# Tuning a minibinder against a starvation-inducible DNA-binding protein

Our target was the starvation-inducible DNA-binding protein of Actinomycetes. The site was a largely helical, acidic surface, with a stretch of loop alongside.

Target sequence: MAQKSDSKTPKKSSAKKSASKSSGPITSPLGDADREITGEVLQDTLLDLIDLHLVAKQAHWNVVGRFFRDVHLQLDELVTAARGYADDVAERAVAIGVSPDGRAATVAKGSGLPEFPADWRTDKQVIEAIVDSLGEVITRLRKRIDETDKTDLVTQDLLIAISSDLEKSRWMWQAQLA

We began with this 78-residue minibinder: SERRRRLIEALKRYVIFASRKPRYRDKEGIRKFVKRIARLARENGLEDLARELERFYEDNENLESPEFYERLLRFLSQ

In silico complex, binder last:
Amino acid sequence: MAQKSDSKTPKKSSAKKSASKSSGPITSPLGDADREITGEVLQDTLLDLIDLHLVAKQAHWNVVGRFFRDVHLQLDELVTAARGYADDVAERAVAIGVSPDGRAATVAKGSGLPEFPADWRTDKQVIEAIVDSLGEVITRLRKRIDETDKTDLVTQDLLIAISSDLEKSRWMWQAQLA
Amino acid sequence: SERRRRLIEALKRYVIFASRKPRYRDKEGIRKFVKRIARLARENGLEDLARELERFYEDNENLESPEFYERLLRFLSQ
Repeated sequence: MAQKSDSKTPKKSSAKKSASKSSGPITSPLGDADREITGEVLQDTLLDLIDLHLVAKQAHWNVVGRFFRDVHLQLDELVTAARGYADDVAERAVAIGVSPDGRAATVAKGSGLPEFPADWRTDKQVIEAIVDSLGEVITRLRKRIDETDKTDLVTQDLLIAISSDLEKSRWMWQAQLA
Repeated sequence: SERRRRLIEALKRYVIFASRKPRYRDKEGIRKFVKRIARLARENGLEDLARELERFYEDNENLESPEFYERLLRFLSQ
């Protein structure tokens, strides 16, 4: 005579479908919290890298001095590299289901790089500023390598590769001050 | 449940991450962070956890950032 419990078991509705709509059009291989952490890391990195190529290009136009040609050309190599890293980072964000935001206003608000001054800059001033900017990006990247260790090793690997390249670049810039 | 346990472990990582970010240090940043993790809990079917997180925030909203996150991490570790 144990009749009523089985007939009134509430059926599981598909209420979870509304939650999946809030997660965006690209599904993520990560758990929700790890996706949020990794997404914030990628977004912050994207803004730093976009600003890095903006700084390099600004300096490219405004550098003057004895070593103009070497510095002018080296700055465009940095622009090209930083744009490539920015694209890799943005596309990694999309691949884990996070919408990247690289708009100019977002970069201006969120970049961690030192302000690069307007107006003419000597070759030495440019080299010093680039070393400082690379140093800041590298320091922030190394923290993010740690932050992604438990959330997404695939993102960590990308950040390691970028960090390796930028650390080599910083040496190549800094050697010009010796 | 296993799903609850995995989410709580991931939320603890998120608390540690957030505690180190300037954007989560002032009162508004803390409020936004708690709102976000409560939403994650709800999206994972854990309404009771979401309400506990909101209540925790209300009870502790006047703490400075380092102490707030330390207590939040302890709360999630129970």

Every structure here, and every gain or loss in binding, was computed rather than measured.

In the starting model, the binder's Y14 and F17 lay against target I37, within an acidic stretch running from D32 to D44. Binder R13, K21, R23 and R36 formed salt bridges around them. Each variant was built on the best design so far, which we'll call the baseline.

## L7F, F17Y and D26G

Changing L to F at position 7, F to Y at 17 and D to G at 26 seemed to enhance predicted affinity, and this variant became the baseline. Of these positions, only 17, on the first helix, steadily touched the target. Tyrosine kept phenylalanine's packing against target I37, E40 and E147, lost V41, and added a hydrogen bond to E40, while binder Y14 gave up its own. A hydroxyl plausibly suited a ring lying among carboxylates, though the three substitutions shared the credit.

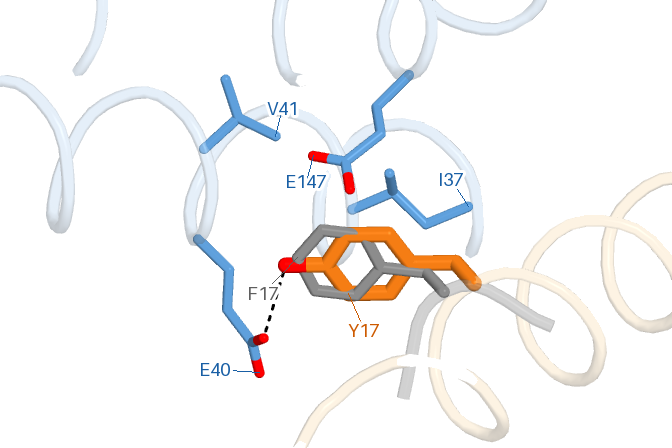
F to Y at position 17 beside target I37, E40, V41 and E147, with the old side chain gray, the new one orange and target residues blue. Dashes in these pictures mark polar contacts in a single prediction; the description keeps to bonds found in a majority of the models.

## Y17V and E43W

With Y to V at position 17 and E to W at 43, we expected binding far weaker than the baseline's. The model could not place this binder reliably. Valine lacked Y17's ring and hydroxyl, while tryptophan put bulk where E43, on the second helix, had hydrogen-bonded to target S22. Either could have been responsible.

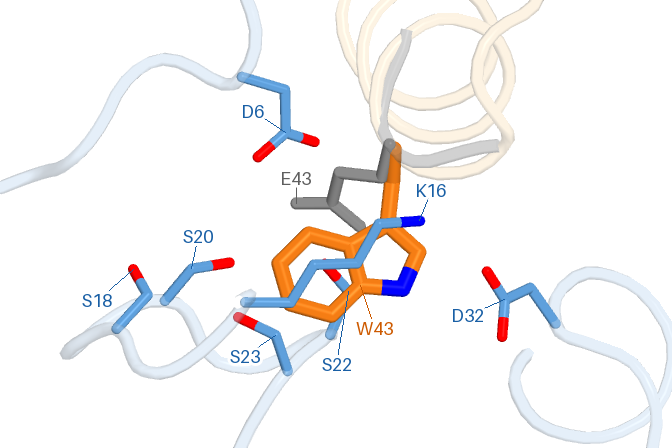
E to W at position 43, overlaid on the earlier pose, near target S20, S22 and D32.

## K21R and Y24N

We assessed K to R at position 21 and Y to N at 24, both in a loop; the binder was predicted to underperform the baseline badly. K21 had paired with target E147, but arginine turned to E40 and D44, and binder R23 lost D44. Asparagine kept neither Y24's packing nor its hydrogen bond to E40. Preserving the charge had not preserved the network.

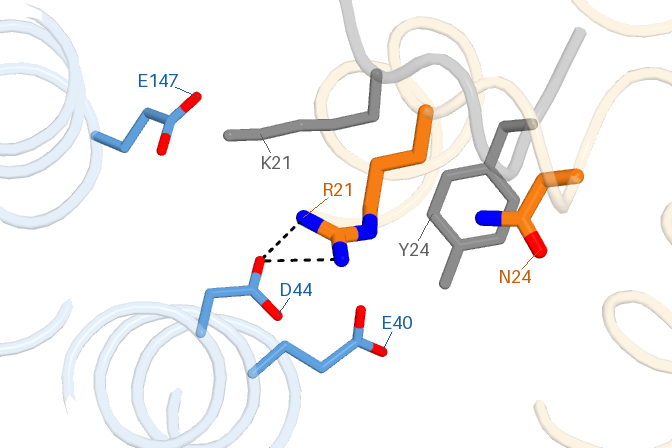
K to R at position 21 and Y to N at 24, with target E40, D44 and E147.

## A10F, K21R and E43S

Substituting A to F at position 10, K to R at 21 and E to S at 43 seemed to diminish predicted affinity sharply, leaving no dependable pose. A10 had only grazed target A33 and D34, so a ring may have crowded them. The links from K21 to target E147 and from E43 to target S22 were also at risk.

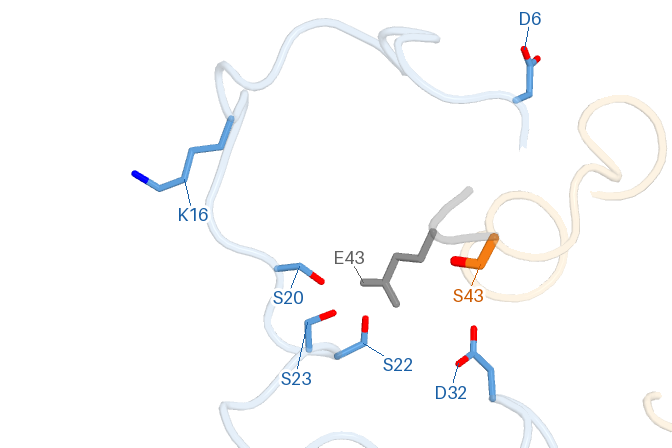
E to S at position 43, near target S20, S22 and D32.

## Y14H and R23K

For Y to H at position 14 with R to K at 23, we expected much weaker binding than the baseline's. Histidine still packed against target A33 and I37 but lost E36. Lysine, lacking arginine's broad charged head, kept the salt bridge to target E40 and lost D44. A new bridge from binder R39 to target E36 apparently could not compensate.

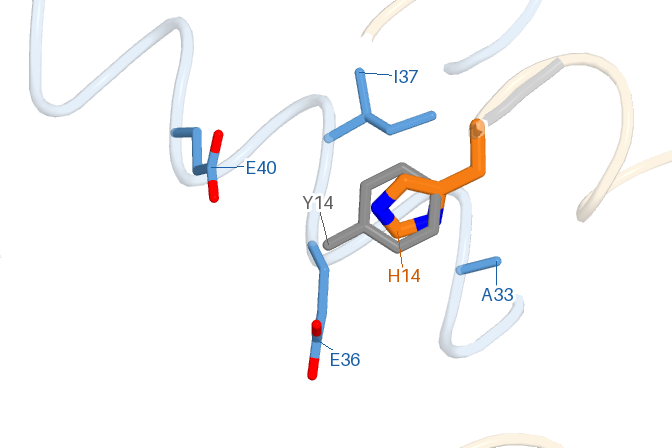
Y to H at position 14, with target A33, E36, I37 and E40.

## Y14H and R42H

We assessed Y to H at position 14 alongside R to H at 42; the prediction fell far below the baseline. Position 42 made no lasting target contact with either side chain, while H14 retained only target I37. Both H14 variants suggested that the smaller, more polar ring covered this patch poorly, although neither tested it alone.

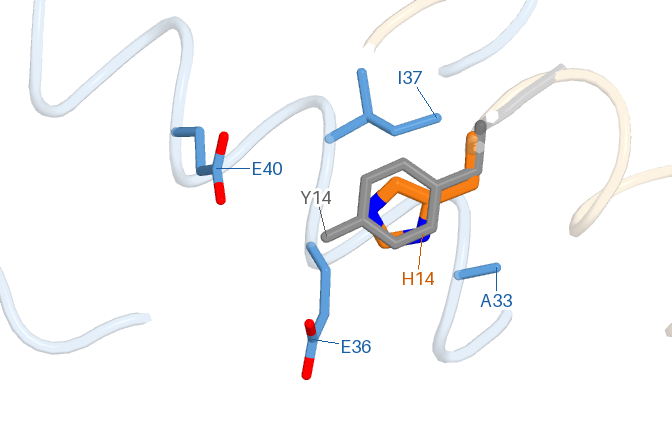
Y to H at position 14, beside target A33, E36, I37 and E40.

## Y17H and R36N

Changing Y to H at position 17 and R to N at 36 seemed to lower predicted affinity. Histidine kept the hydrogen bond to target E40 but packed only against I37. On the second helix, the short, neutral asparagine lost R36's salt bridge to E40 and merely brushed target E36. Either loss could have mattered.

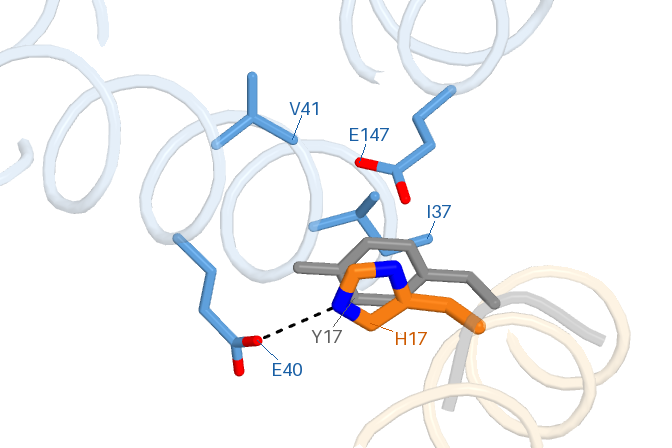
Y to H at position 17, with target I37, E40, V41 and E147.

## V15A and E52A

With V to A at position 15 and E to A at 52, we expected stronger binding than the baseline's, and both were carried forward. Neither position, on the first and third helices respectively, steadily touched the target before or after. Alanine favors helices and may have steadied the fold, but the contacts did not explain the gain.

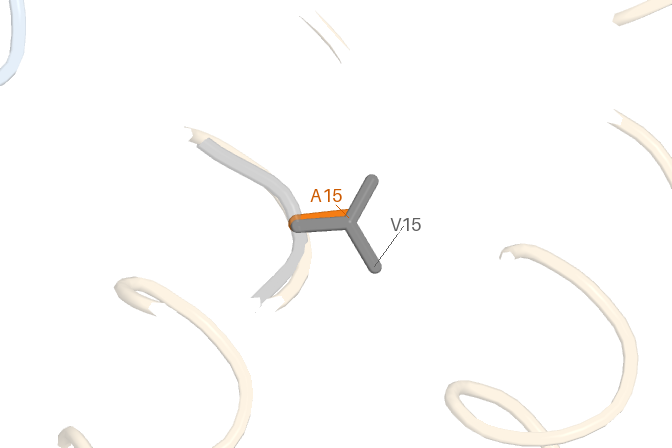
V to A at position 15, with no target residue close enough to draw.

## L40W and E61K

We assessed L to W at position 40 with E to K at 61; the modelled binder did far worse than the new baseline, and its placement was uncertain. Binder L40 had rested lightly against target S22 and the helix from D32 to E36, perhaps leaving little room for tryptophan. E61, in a loop, had made no steady target contact.

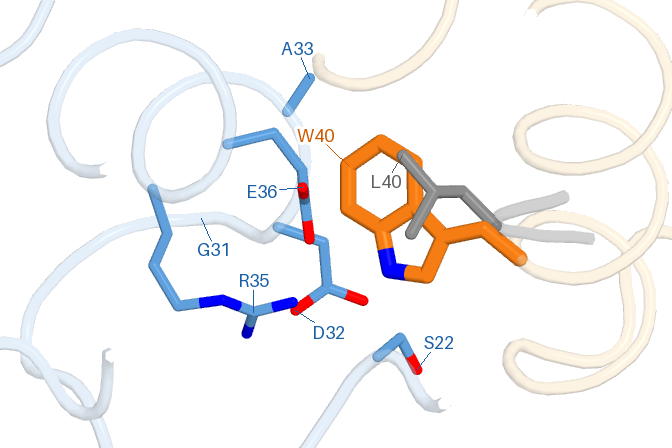
L to W at position 40, overlaid on the earlier pose, near target S22, D32, A33 and E36.

## L11R, Y17F and R36E

Substituting L to R at position 11, Y to F at 17 and R to E at 36 seemed to cut predicted affinity severely, with no trustworthy pose. L11 had only skimmed target A33. Phenylalanine had been tolerated at 17 in the starting design, so suspicion fell more on the new charges, particularly a glutamate replacing a partner of target E40.

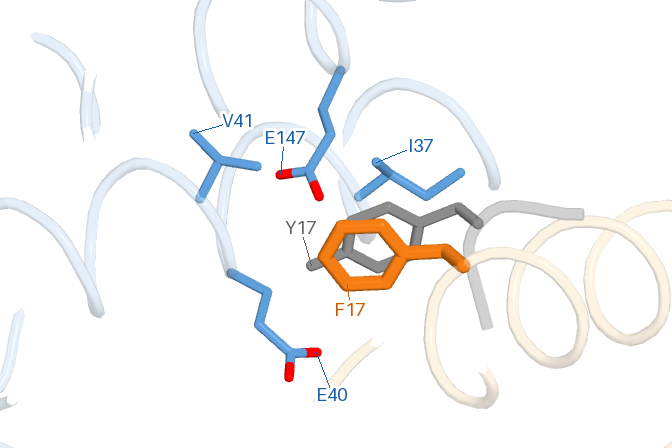
Y to F at position 17, with target I37, E40, V41 and E147.

## R36K and L40W

For R to K at position 36 with L to W at 40, we expected weaker binding than the baseline's. Lysine paired with target E36, leaving arginine's partner E40. Tryptophan found room against target D32, A33 and E36, but binder E43 lost its hydrogen bond to S22. The added packing apparently did not repay the displaced polar contacts.

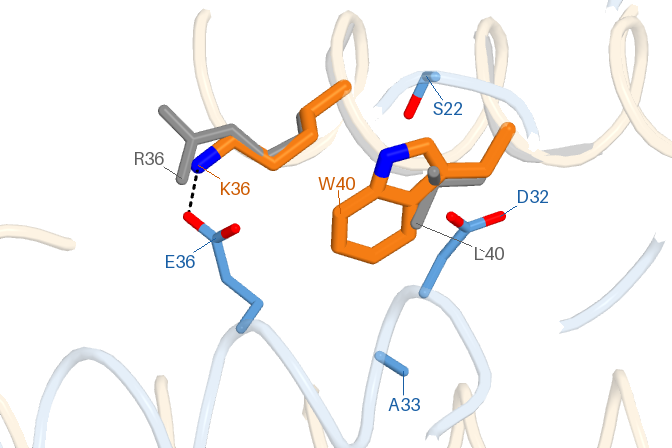
L to W at position 40 and R to K at 36, with the old binder overlaid on the new pose, near target S22, D32, A33 and E36.

## R13D, Y24F and L40R

We assessed R to D at position 13, Y to F at 24 and L to R at 40; the prediction trailed the baseline by a wide margin and gave no clear docking. R13 had bridged to target D34 and leaned on K150, so aspartate probably met repulsion from D34. Phenylalanine removed the hydroxyl that had reached target E40, and arginine put charge where leucine had touched lightly.

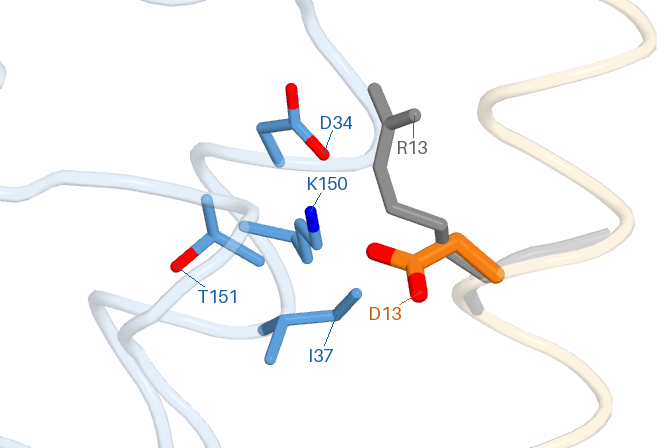
R to D at position 13, overlaid on the earlier pose, with target D34, I37, K150 and T151.

## Y24R, R36E and E43A

Changing Y to R at position 24, R to E at 36 and E to A at 43 seemed to weaken predicted affinity greatly, and the pose was unresolved. Y24 and R36 had both held target E40, which a glutamate would likely repel. Alanine removed an acid near target D32, but also the side chain that had bonded to S22.

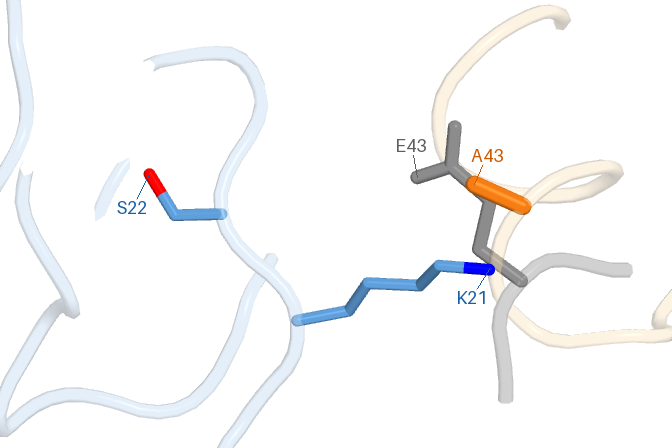
E to A at position 43, beside target K21 and S22.

## L11P, Y17N and K35D

With L to P at position 11, Y to N at 17 and K to D at 35, we expected binding far below the baseline's. No reliable complex emerged. Proline may have disrupted the first helix, and asparagine lacked the ring that had covered target I37. K35 had made no lasting target contact.

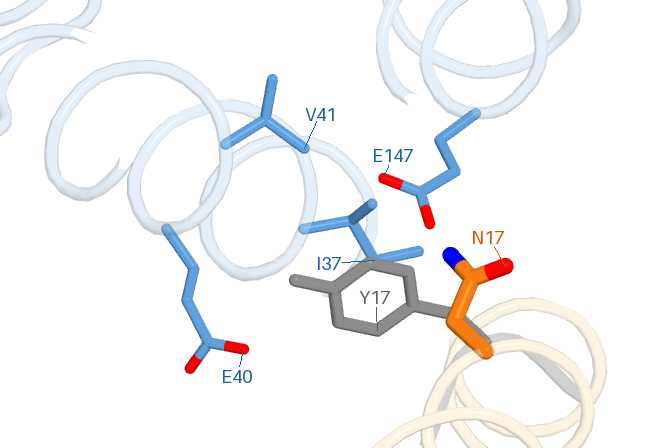
Y to N at position 17, overlaid on the earlier pose, with target I37, E40, V41 and E147.

## L40W and R74E

We assessed L to W at position 40 with R to E at 74; the binder was predicted to fall well short of the baseline. Position 74, on the fourth helix, never steadily touched the target. Tryptophan again packed against target D32, A33 and E36, while the hydrogen bonds from binder E43 to S22 and N44 to D32 disappeared. Its bulk may have displaced those neighbors.

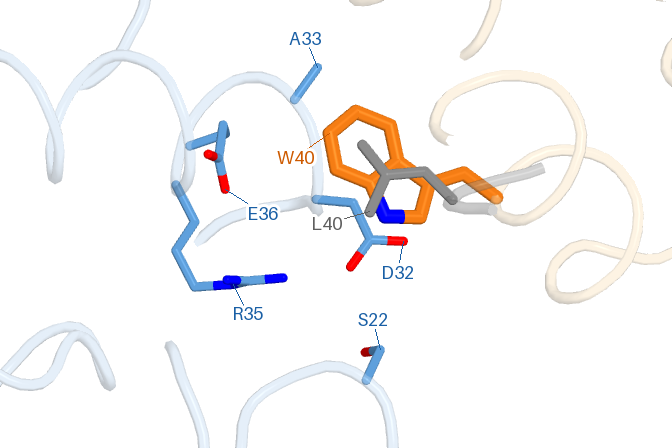
L to W at position 40, with target S22, D32, A33, R35 and E36.

## What this target wanted

The best design came from the eighth variant and carried F7, A15, Y17, G26 and A52. It had a confidently modelled interface and was predicted to bind far better than the start.

Final sequence: SERRRRFIEALKRYAIYASRKPRYRGKEGIRKFVKRIARLARENGLEDLARALERFYEDNENLESPEFYERLLRFLSQ

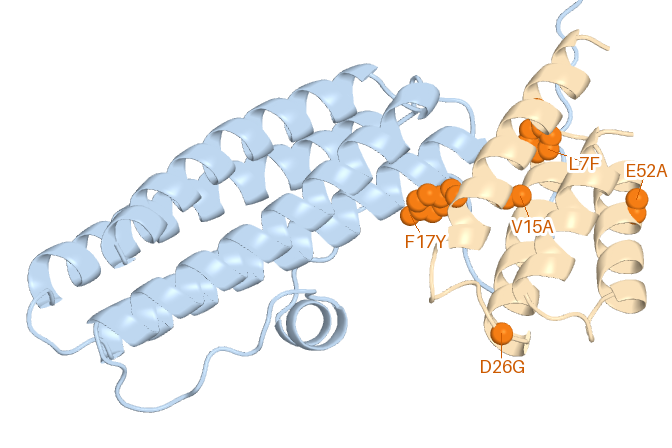
The final complex, with the target pale blue, the binder pale orange and side chains that differ from the start as orange spheres.

Substitutions always came in groups, so the lessons for single positions were inferences. The predictions favored tyrosines at binder positions 14 and 17, covering target I37, with Y17 and Y24 hydrogen-bonding to target E40. Around them, they favored positive side chains of the right reach: R13 for target D34, K21 for E147, R23 for E40 and D44, and R36 for E40. At the edge, they favored a modest leucine at 40, with E43 and N44 bonding to target S22 and D32.

They disfavored smaller side chains in place of those tyrosines, acids at 13 or 36, tryptophan at 40, and even swaps between lysine and arginine at the salt bridges.